# Designing a minibinder against Myomesin-3

The target is a fibronectin type-III domain of human Myomesin-3.

Target sequence: PPTNVHASEIREAYVVLAWEEPSPRDRAPLTYSLEKSVIGSGTWEAISSESPVRSPRFAVLDLEKKKSYVFRVRAMNQYGLSDPSEPSEPIALRGP

Starting binder sequence: SRVEREFYAHFFKQLQRARQLLRRNGITSRAALQEGFQNVALEFIDNGSLERLLQLFKTSDQAATVARMKRDMRAVVYRYLRRVRRQQQ

This is the structural model for those sequences.
Amino acid sequence: PPTNVHASEIREAYVVLAWEEPSPRDRAPLTYSLEKSVIGSGTWEAISSESPVRSPRFAVLDLEKKKSYVFRVRAMNQYGLSDPSEPSEPIALRGP
Amino acid sequence: SRVEREFYAHFFKQLQRARQLLRRNGITSRAALQEGFQNVALEFIDNGSLERLLQLFKTSDQAATVARMKRDMRAVVYRYLRRVRRQQQ
Repeated sequence: PPTNVHASEIREAYVVLAWEEPSPRDRAPLTYSLEKSVIGSGTWEAISSESPVRSPRFAVLDLEKKKSYVFRVRAMNQYGLSDPSEPSEPIALRGP
Repeated sequence: SRVEREFYAHFFKQLQRARQLLRRNGITSRAALQEGFQNVALEFIDNGSLERLLQLFKTSDQAATVARMKRDMRAVVYRYLRRVRRQQQ
């Protein structure tokens, strides 16, 4: 599974997520699947289910203000989908 | 701030237009379209264009800044399209 899922940028309107690839040099090319959870909701929602994410970065452009989220990432290759990463630290859009 | 909220509303509108431009240029599957959309958004953020435009929007003519954003976004889209077409060769 990927590691160190975190926000490399946090702005008033978007967040850029970044993470570390599990074993970049010894594996077939990877894609990633991302999920978010609103803190307190107990549920996870896919945020990249229709798009292959091919780099260890993702722009999250649809977050709600005043909510805090955690994110997790799974790696996928030709052999299958990994377990999810540890969730990120809490992330929220930068306030006014 | 209100000014920043207005700026980002323009940014998201231009991203929607960029998505349509990708579609019109043959990026039609949902997966390819989302991948292209992400590449365009990240390049616009990473090359510093968005931050420069935000500062201009806050300190200068807002309408002129939005016009520049539109032009710059189109340039990013066409650079992406050239890259994709080259990979298909």

The structures and binding outcomes described here are predictions, with no experimental measurements behind them.

## Around the target's Arg11–Tyr14 loop

Step 1. Here is what R5S/L50V does to this binder: it raises predicted affinity. In binder helix 1, Ser5 only grazes target Glu12 and Lys65, as Arg5 does. In helix 3, Val50 takes over from Leu50 against target Tyr14. Both side chains shrink while keeping their partners, so the contacts do not explain the gain. This variant becomes the working design.

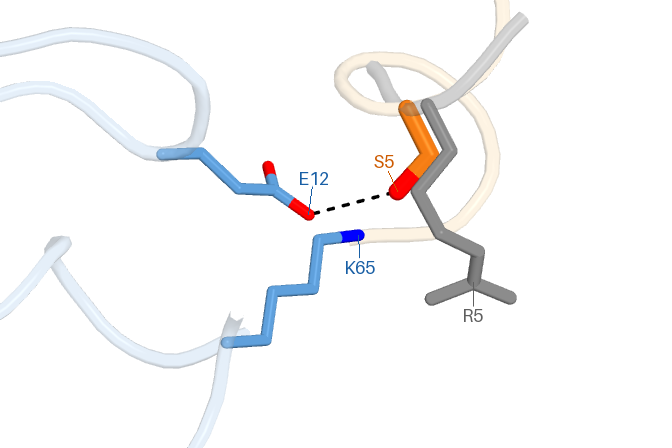
R5S is shown with target Glu12 and Lys65, with the old side chain in gray, the new one in orange and target residues in blue. Only one of the repeated predictions is pictured each time, with dashes for its possible hydrogen bonds; the text counts only contacts that most of the models share.

Step 2. For binding to the target, S5H/L42W is predicted to be highly detrimental. Binder Leu42, in helix 2, rests on the target's strand residues Val16, Arg57 and Ala59. The variant cannot be placed reliably on the target, so its contacts are unknown. Tryptophan may be too bulky for this surface, though His5 could share the blame. Neither substitution is kept.

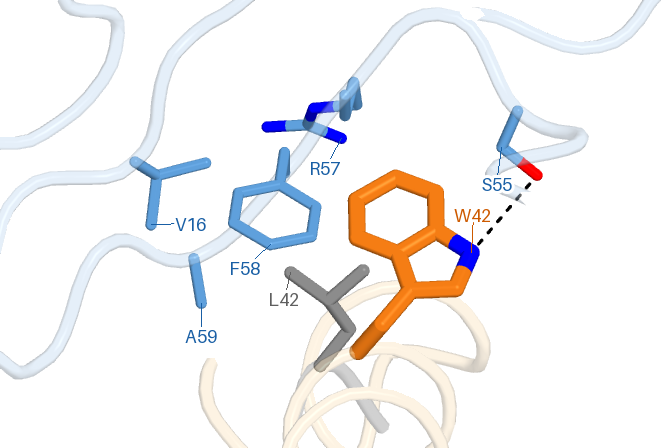
L42W is shown with target Val16, Ser55, Arg57, Phe58 and Ala59.

Step 3. With Y8K/F12Y/E51D, the direction of predicted binding is steeply downward. Beforehand, binder Tyr8 lies across target Glu12, Ala13 and Tyr14, binder Phe12 covers target Ala13 and Leu61, and binder Glu51 forms a salt bridge with target Arg11. No trustworthy binding arrangement emerges afterward. Trading the broad ring at position 8 for a flexible, charged lysine is a plausible cause, but it is not isolated. The working design stays as it is.

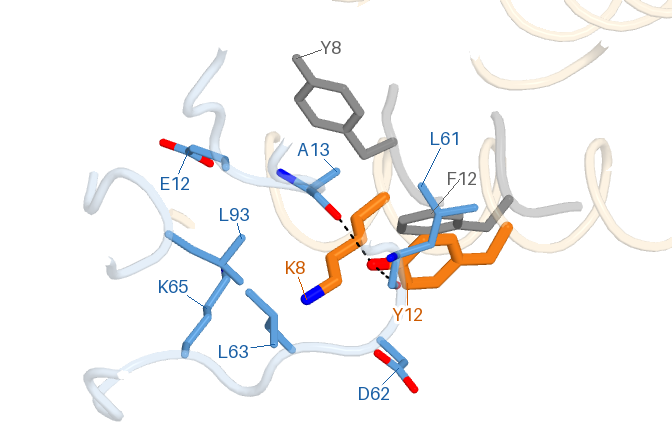
Y8K/F12Y is shown among target residues including Glu12, Ala13 and Leu61.

Step 4. The L15M/L54K variant's modelled affinity is roughly maintained. Binder Leu15, in helix 1, brushes target Leu61, whereas Met15 has no lasting contact. Position 54, in helix 3, has no steady partner as either leucine or lysine, which may be why it accepts a charge. Binder Glu51 gains some packing against target Arg11, without evident benefit, and the pair is set aside.

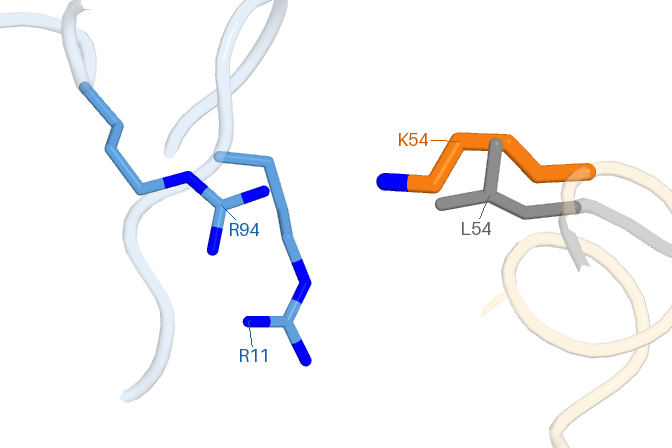
L54K is shown with target Arg11 and Arg94.

Step 5. Y8W/V50F lowers this binder's predicted affinity. Where binder Tyr8 spans target Glu12, Ala13 and Tyr14, the larger Trp8 meets only Ala13. Binder Phe50 keeps target Tyr14 and also reaches Arg11. Elsewhere, binder Ser1 loses its backbone hydrogen bond to target Glu12, and binder Arg30 loses its salt bridge to target Glu50. These losses suggest that the extra bulk shifts how the binder sits. Both substitutions are dropped.

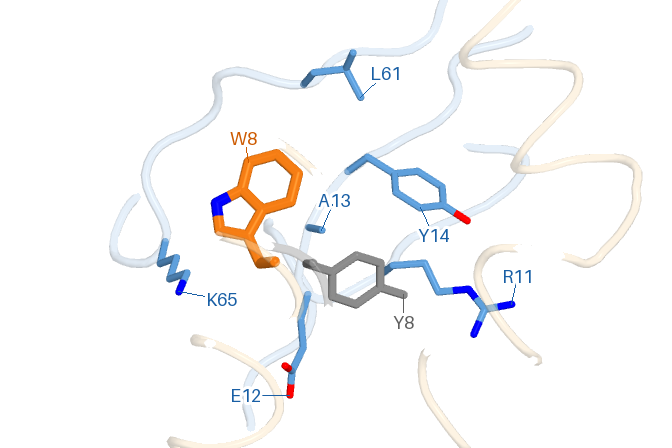
Y8W is shown with target residues including Arg11, Glu12, Ala13 and Tyr14.

Step 6. For binding, S5R/F12P is computed to be detrimental. Binder Arg5 makes a backbone hydrogen bond to target Glu12, while binder Ser1 loses its own. Pro12 only skims target Ala13, giving up the phenylalanine's hold on Ala13 and Leu61. Proline also lacks the amide hydrogen that a helix relies on, so it may distort helix 1. New packing of binder Tyr8 on target Arg11 and binder Leu15 on target Leu61 does not compensate, and the pair is discarded.

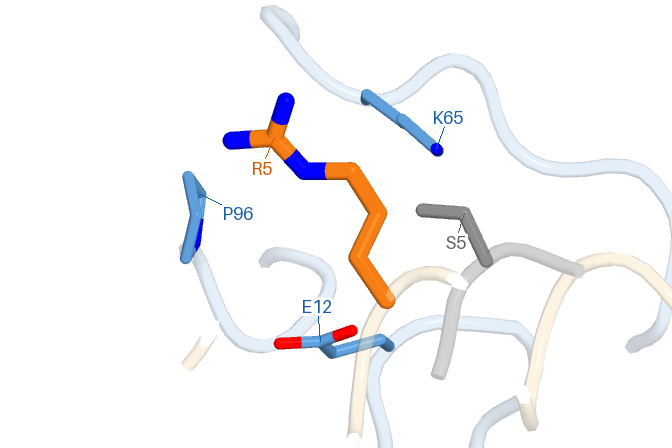
S5R is shown with target Glu12, Lys65 and Pro96.

Step 7. Under S5R/Y8Q/Q34H, predicted binding moves downward. Binder Arg5 merely grazes target Lys65, and Gln8 retains only target Ala13 from the stretch that tyrosine covers. In helix 2, His34 stays against target Ser51, like Gln34, and adds a hydrogen bond to it. Reduced coverage by position 8 is the likeliest explanation and echoes step 5, though the three effects cannot be separated. None is carried forward.

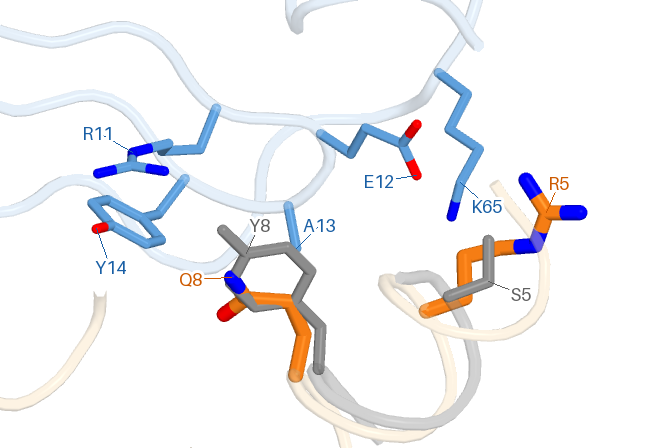
S5R/Y8Q is shown with target Arg11, Glu12, Ala13, Tyr14 and Lys65.

## Along the target's Ser51 loop and Ala59 strand

Step 8. The A31G/E51D variant's predicted affinity holds about level. In binder helix 2, Ala31 sits against target Ser51, while Gly31, lacking the methyl group, makes only glancing contact with target Glu50 and Ser51. Binder Asp51 preserves the salt bridge to target Arg11 despite being shorter than glutamate, which suggests that E51D is not the main problem in step 3. The working design is unchanged.

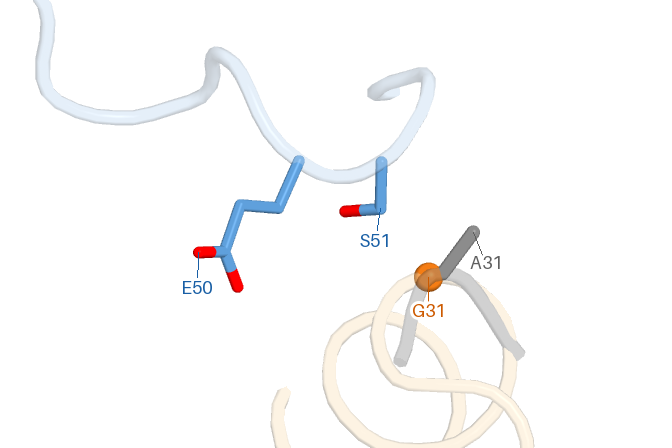
A31G is shown with target Glu50 and Ser51.

Step 9. Here is what Q38F/V50I does: it lowers expected affinity. Binder Gln38, in helix 2, lies against target Phe58 and Ala59 and hydrogen-bonds to the Ala59 backbone. Phe38 touches target Phe58 and Leu61, but has no amide to make that bond. Binder Ile50 scarcely meets target Tyr14, and binder Leu42 and Ile45 lose their packing on target Ala59 and Val16, respectively. The glutamine may help seat helix 2 along the strand, although V50I could also contribute. The pair is not kept.

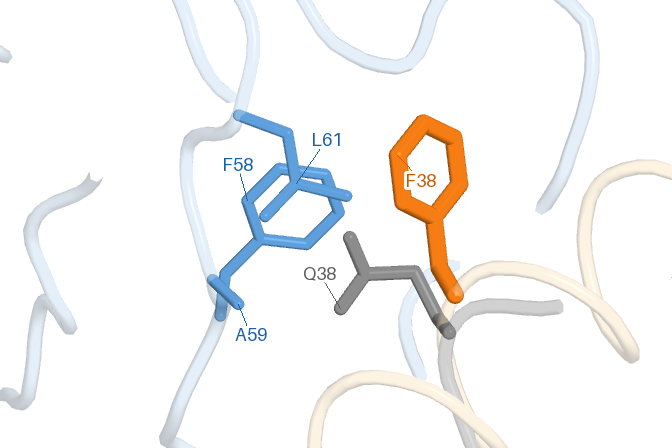
Q38F is shown with target Phe58, Ala59 and Leu61.

Step 10. For predicted binding, R30K/Y78R is essentially neutral. Binder Lys30, in helix 2, reproduces the arginine's packing and salt bridge with target Glu50, so either positive side chain appears to serve. Position 78, in helix 4, has no stable target contact before or after. Neither substitution is adopted.

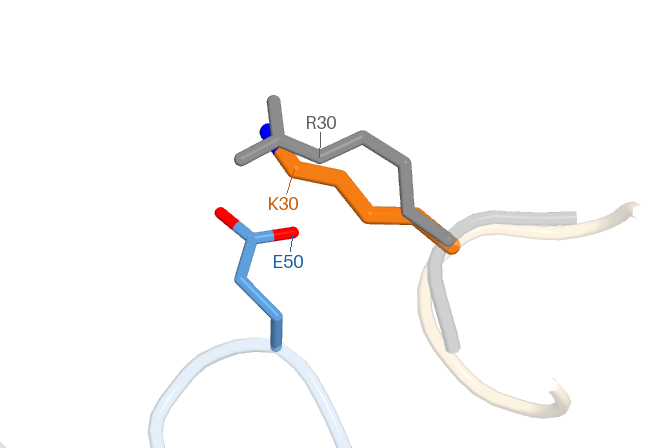
R30K is shown with target Glu50.

Step 11. With F12L/Q14S/Q34F, the direction of modelled binding is upward. Binder Gln34 rests only on target Ser51, whereas Phe34 spreads over Ser48, Glu50, Ser51 and Phe58. In helix 1, Leu12 keeps target Ala13 but releases Leu61, which binder Leu15 now covers. Binder position 14 has no steady contact either way. Binder Tyr8 trades target Tyr14 for Arg11, and binder Ser1 loses its backbone bond to target Glu12. The wider reach of Phe34 and the rearranged helix 1 contacts are both possible causes. All three substitutions enter the working design.

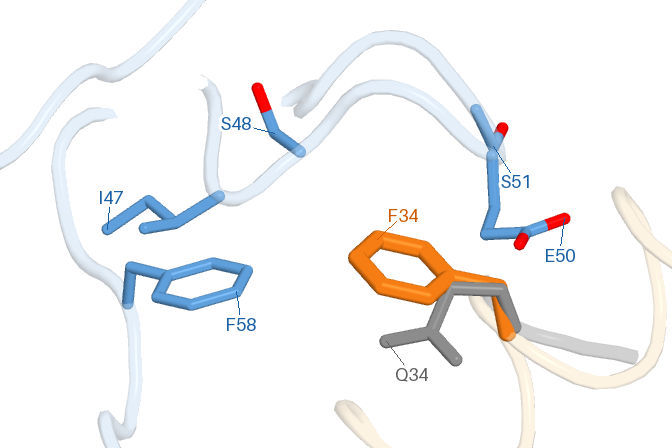
Q34F is shown with target Ile47, Ser48, Glu50, Ser51 and Phe58.

Step 12. The F34Q/L53N/K70R variant's computed affinity stays about the same. Binder Gln34 gives up target Ser48 and Phe58, but keeps Glu50 and Ser51 and hydrogen-bonds to the Ser51 backbone. Binder positions 53 and 70, in helices 3 and 4, remain without steady partners, and binder Val50 slips off target Tyr14. The polar bond may offset the lost ring packing, and the result cautions against crediting step 11 to Phe34 alone. The variant is set aside, so Phe34 stays.

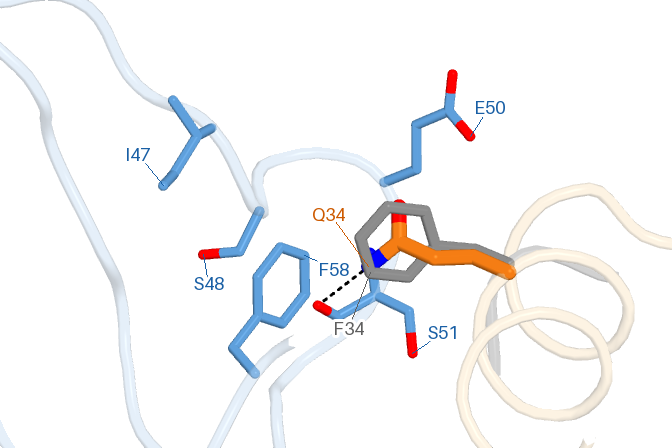
F34Q is shown with target Ile47, Ser48, Glu50, Ser51 and Phe58.

## Across target Tyr14, Ala59 and Leu61

Step 13. Q16R/V50L lowers the binder's predicted affinity. Position 16, in binder helix 1, has no lasting target contact as glutamine or arginine. Binder Leu50 sits on target Tyr14 as valine does, and binder Leu42 even gains contact with target Val16, so the contacts leave the decline unexplained. A preference for valine at position 50 would agree with steps 1, 5 and 9, but each comparison includes another substitution. The working design retains Gln16 and Val50.

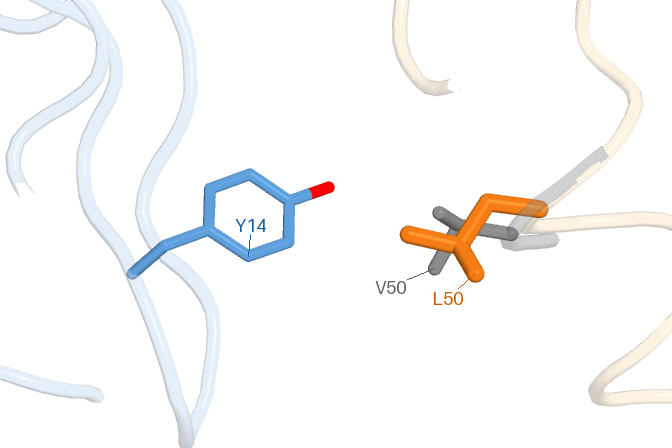
V50L is shown with target Tyr14.

Step 14. For binding, E4W/Y8R/Q38R is predicted to be severely detrimental. Replacing Glu4, in binder helix 1, removes a negative charge near target Glu12, which could help in principle. However, the variant also loses the Tyr8 ring that covers target Arg11, Glu12 and Ala13, and the Gln38 amide that bonds to target Ala59. Its position on the target cannot be modelled with confidence. The new arginines may fit poorly on a surface already bearing target Arg11 and Arg57. All three substitutions are rejected.

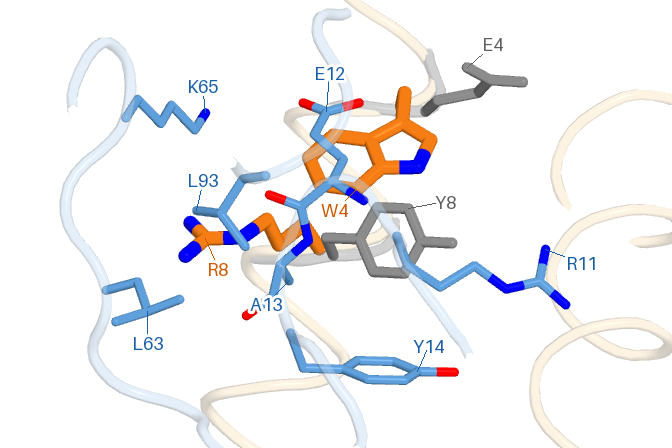
E4W/Y8R is laid onto the earlier design's pose, with target residues including Arg11, Glu12, Ala13 and Tyr14.

Step 15. Under A41I/E51N, predicted binding moves upward. In binder helix 2, Ala41 hardly reaches target Leu61, while Ile41 settles against both Ala59 and Leu61, plausibly filling spare room over this nonpolar patch. Binder Asn51 replaces the salt bridge to target Arg11 with a hydrogen bond. The gain comes even though binder Ile45 leaves target Val16 and binder Val50 leaves target Tyr14. Neither substitution is tested alone, and both join the working design.

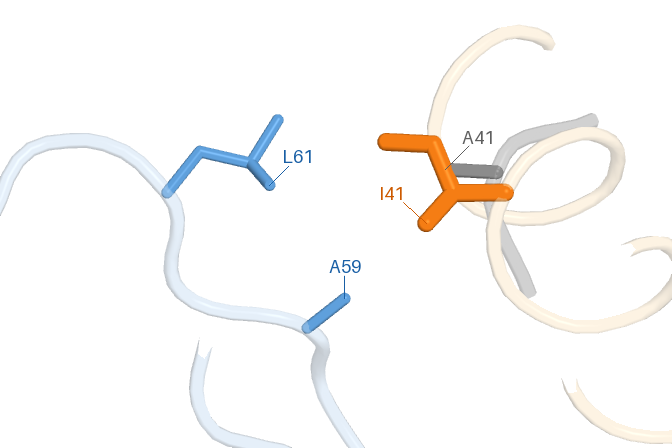
A41I is shown with target Ala59 and Leu61.

Step 16. The Q38V/I45E variant's predicted affinity decreases sharply. Binder Val38 keeps target Phe58 but loses both the packing and the backbone hydrogen bond at Ala59. In helix 2, Ile45 rests on target Tyr14. Its replacement, Glu45, touches target Glu9, Tyr14 and Val16, hydrogen-bonds to Tyr14 and forms a salt bridge with Arg11, but also brings its charge close to the acidic Glu9. Binder Ile41, Leu42 and Val50 gain contact with target Tyr14, Phe58 and Arg11, respectively. The lost backbone bond, charge repulsion and the cost of stripping water from glutamate may outweigh these additions. The pair is dropped.

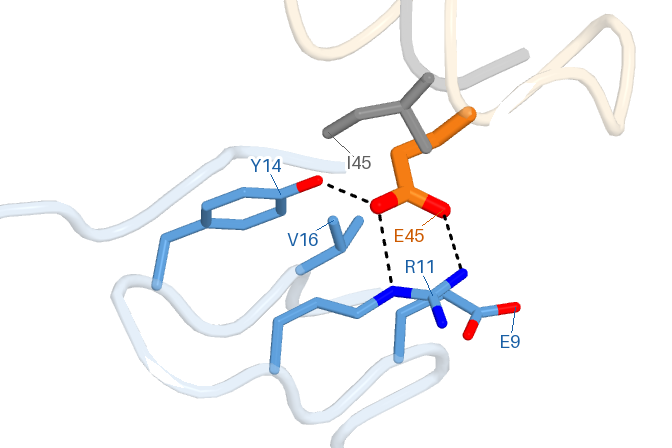
I45E is shown with target Glu9, Arg11, Tyr14 and Val16.

## The whole interface

The best design overall is the working design from step 15, carrying R5S/F12L/Q14S/Q34F/A41I/L50V/E51N. Its predicted binding is far better than that of the starting binder, and its interface is modelled with confidence.

Final binder sequence: SRVESEFYAHFLKSLQRARQLLRRNGITSRAALFEGFQNVILEFIDNGSVNRLLQLFKTSDQAATVARMKRDMRAVVYRYLRRVRRQQQ

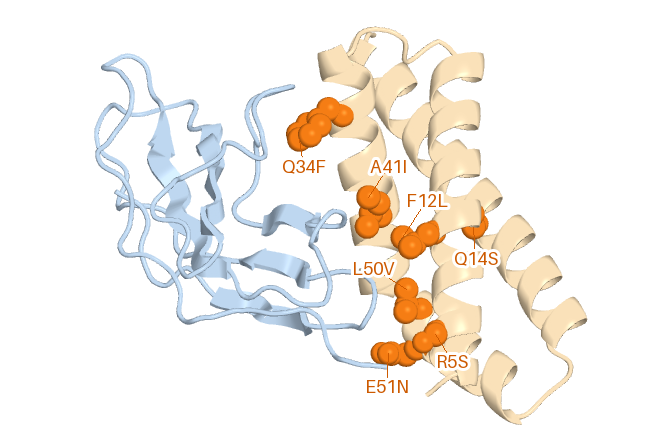
The final complex is shown with the target in pale blue, the binder in pale orange and the side chains that differ from the start as orange spheres.

The predictions favor a binder whose helix 2 offers a largely hydrophobic face with a glutamine in its middle. Binder Phe37, Ile41, Leu42 and Ile45 together cover target Leu61, Ala59, Arg57 and Tyr14, while Gln38 bonds to the target's Ala59 backbone. Complementary charges border this face: binder Arg30 (or lysine) pairs with target Glu50, and binder Glu35 and Asp46, neither of them varied, pair with target Arg54 and Arg57. Binder position 34 accepts phenylalanine or glutamine against the target's Ser51 loop.

At the target's Arg11–Tyr14 loop, the favored designs have tyrosine at binder position 8, leucine or phenylalanine at 12, and the small Ser5 and Val50. Position 51 suits a side chain that can accept a hydrogen bond from target Arg11. In the final model, binder Ser5 also bonds to target Glu12, and binder Phe11 and Leu15 rest on target Tyr14 and Leu61.

The predictions disfavor variants that replace binder Tyr8 or Gln38, or that introduce proline at 12, tryptophan at 42, glutamate at 45 or a side chain larger than valine at 50. Because the substitutions always come in groups, each of these single-position preferences remains an inference.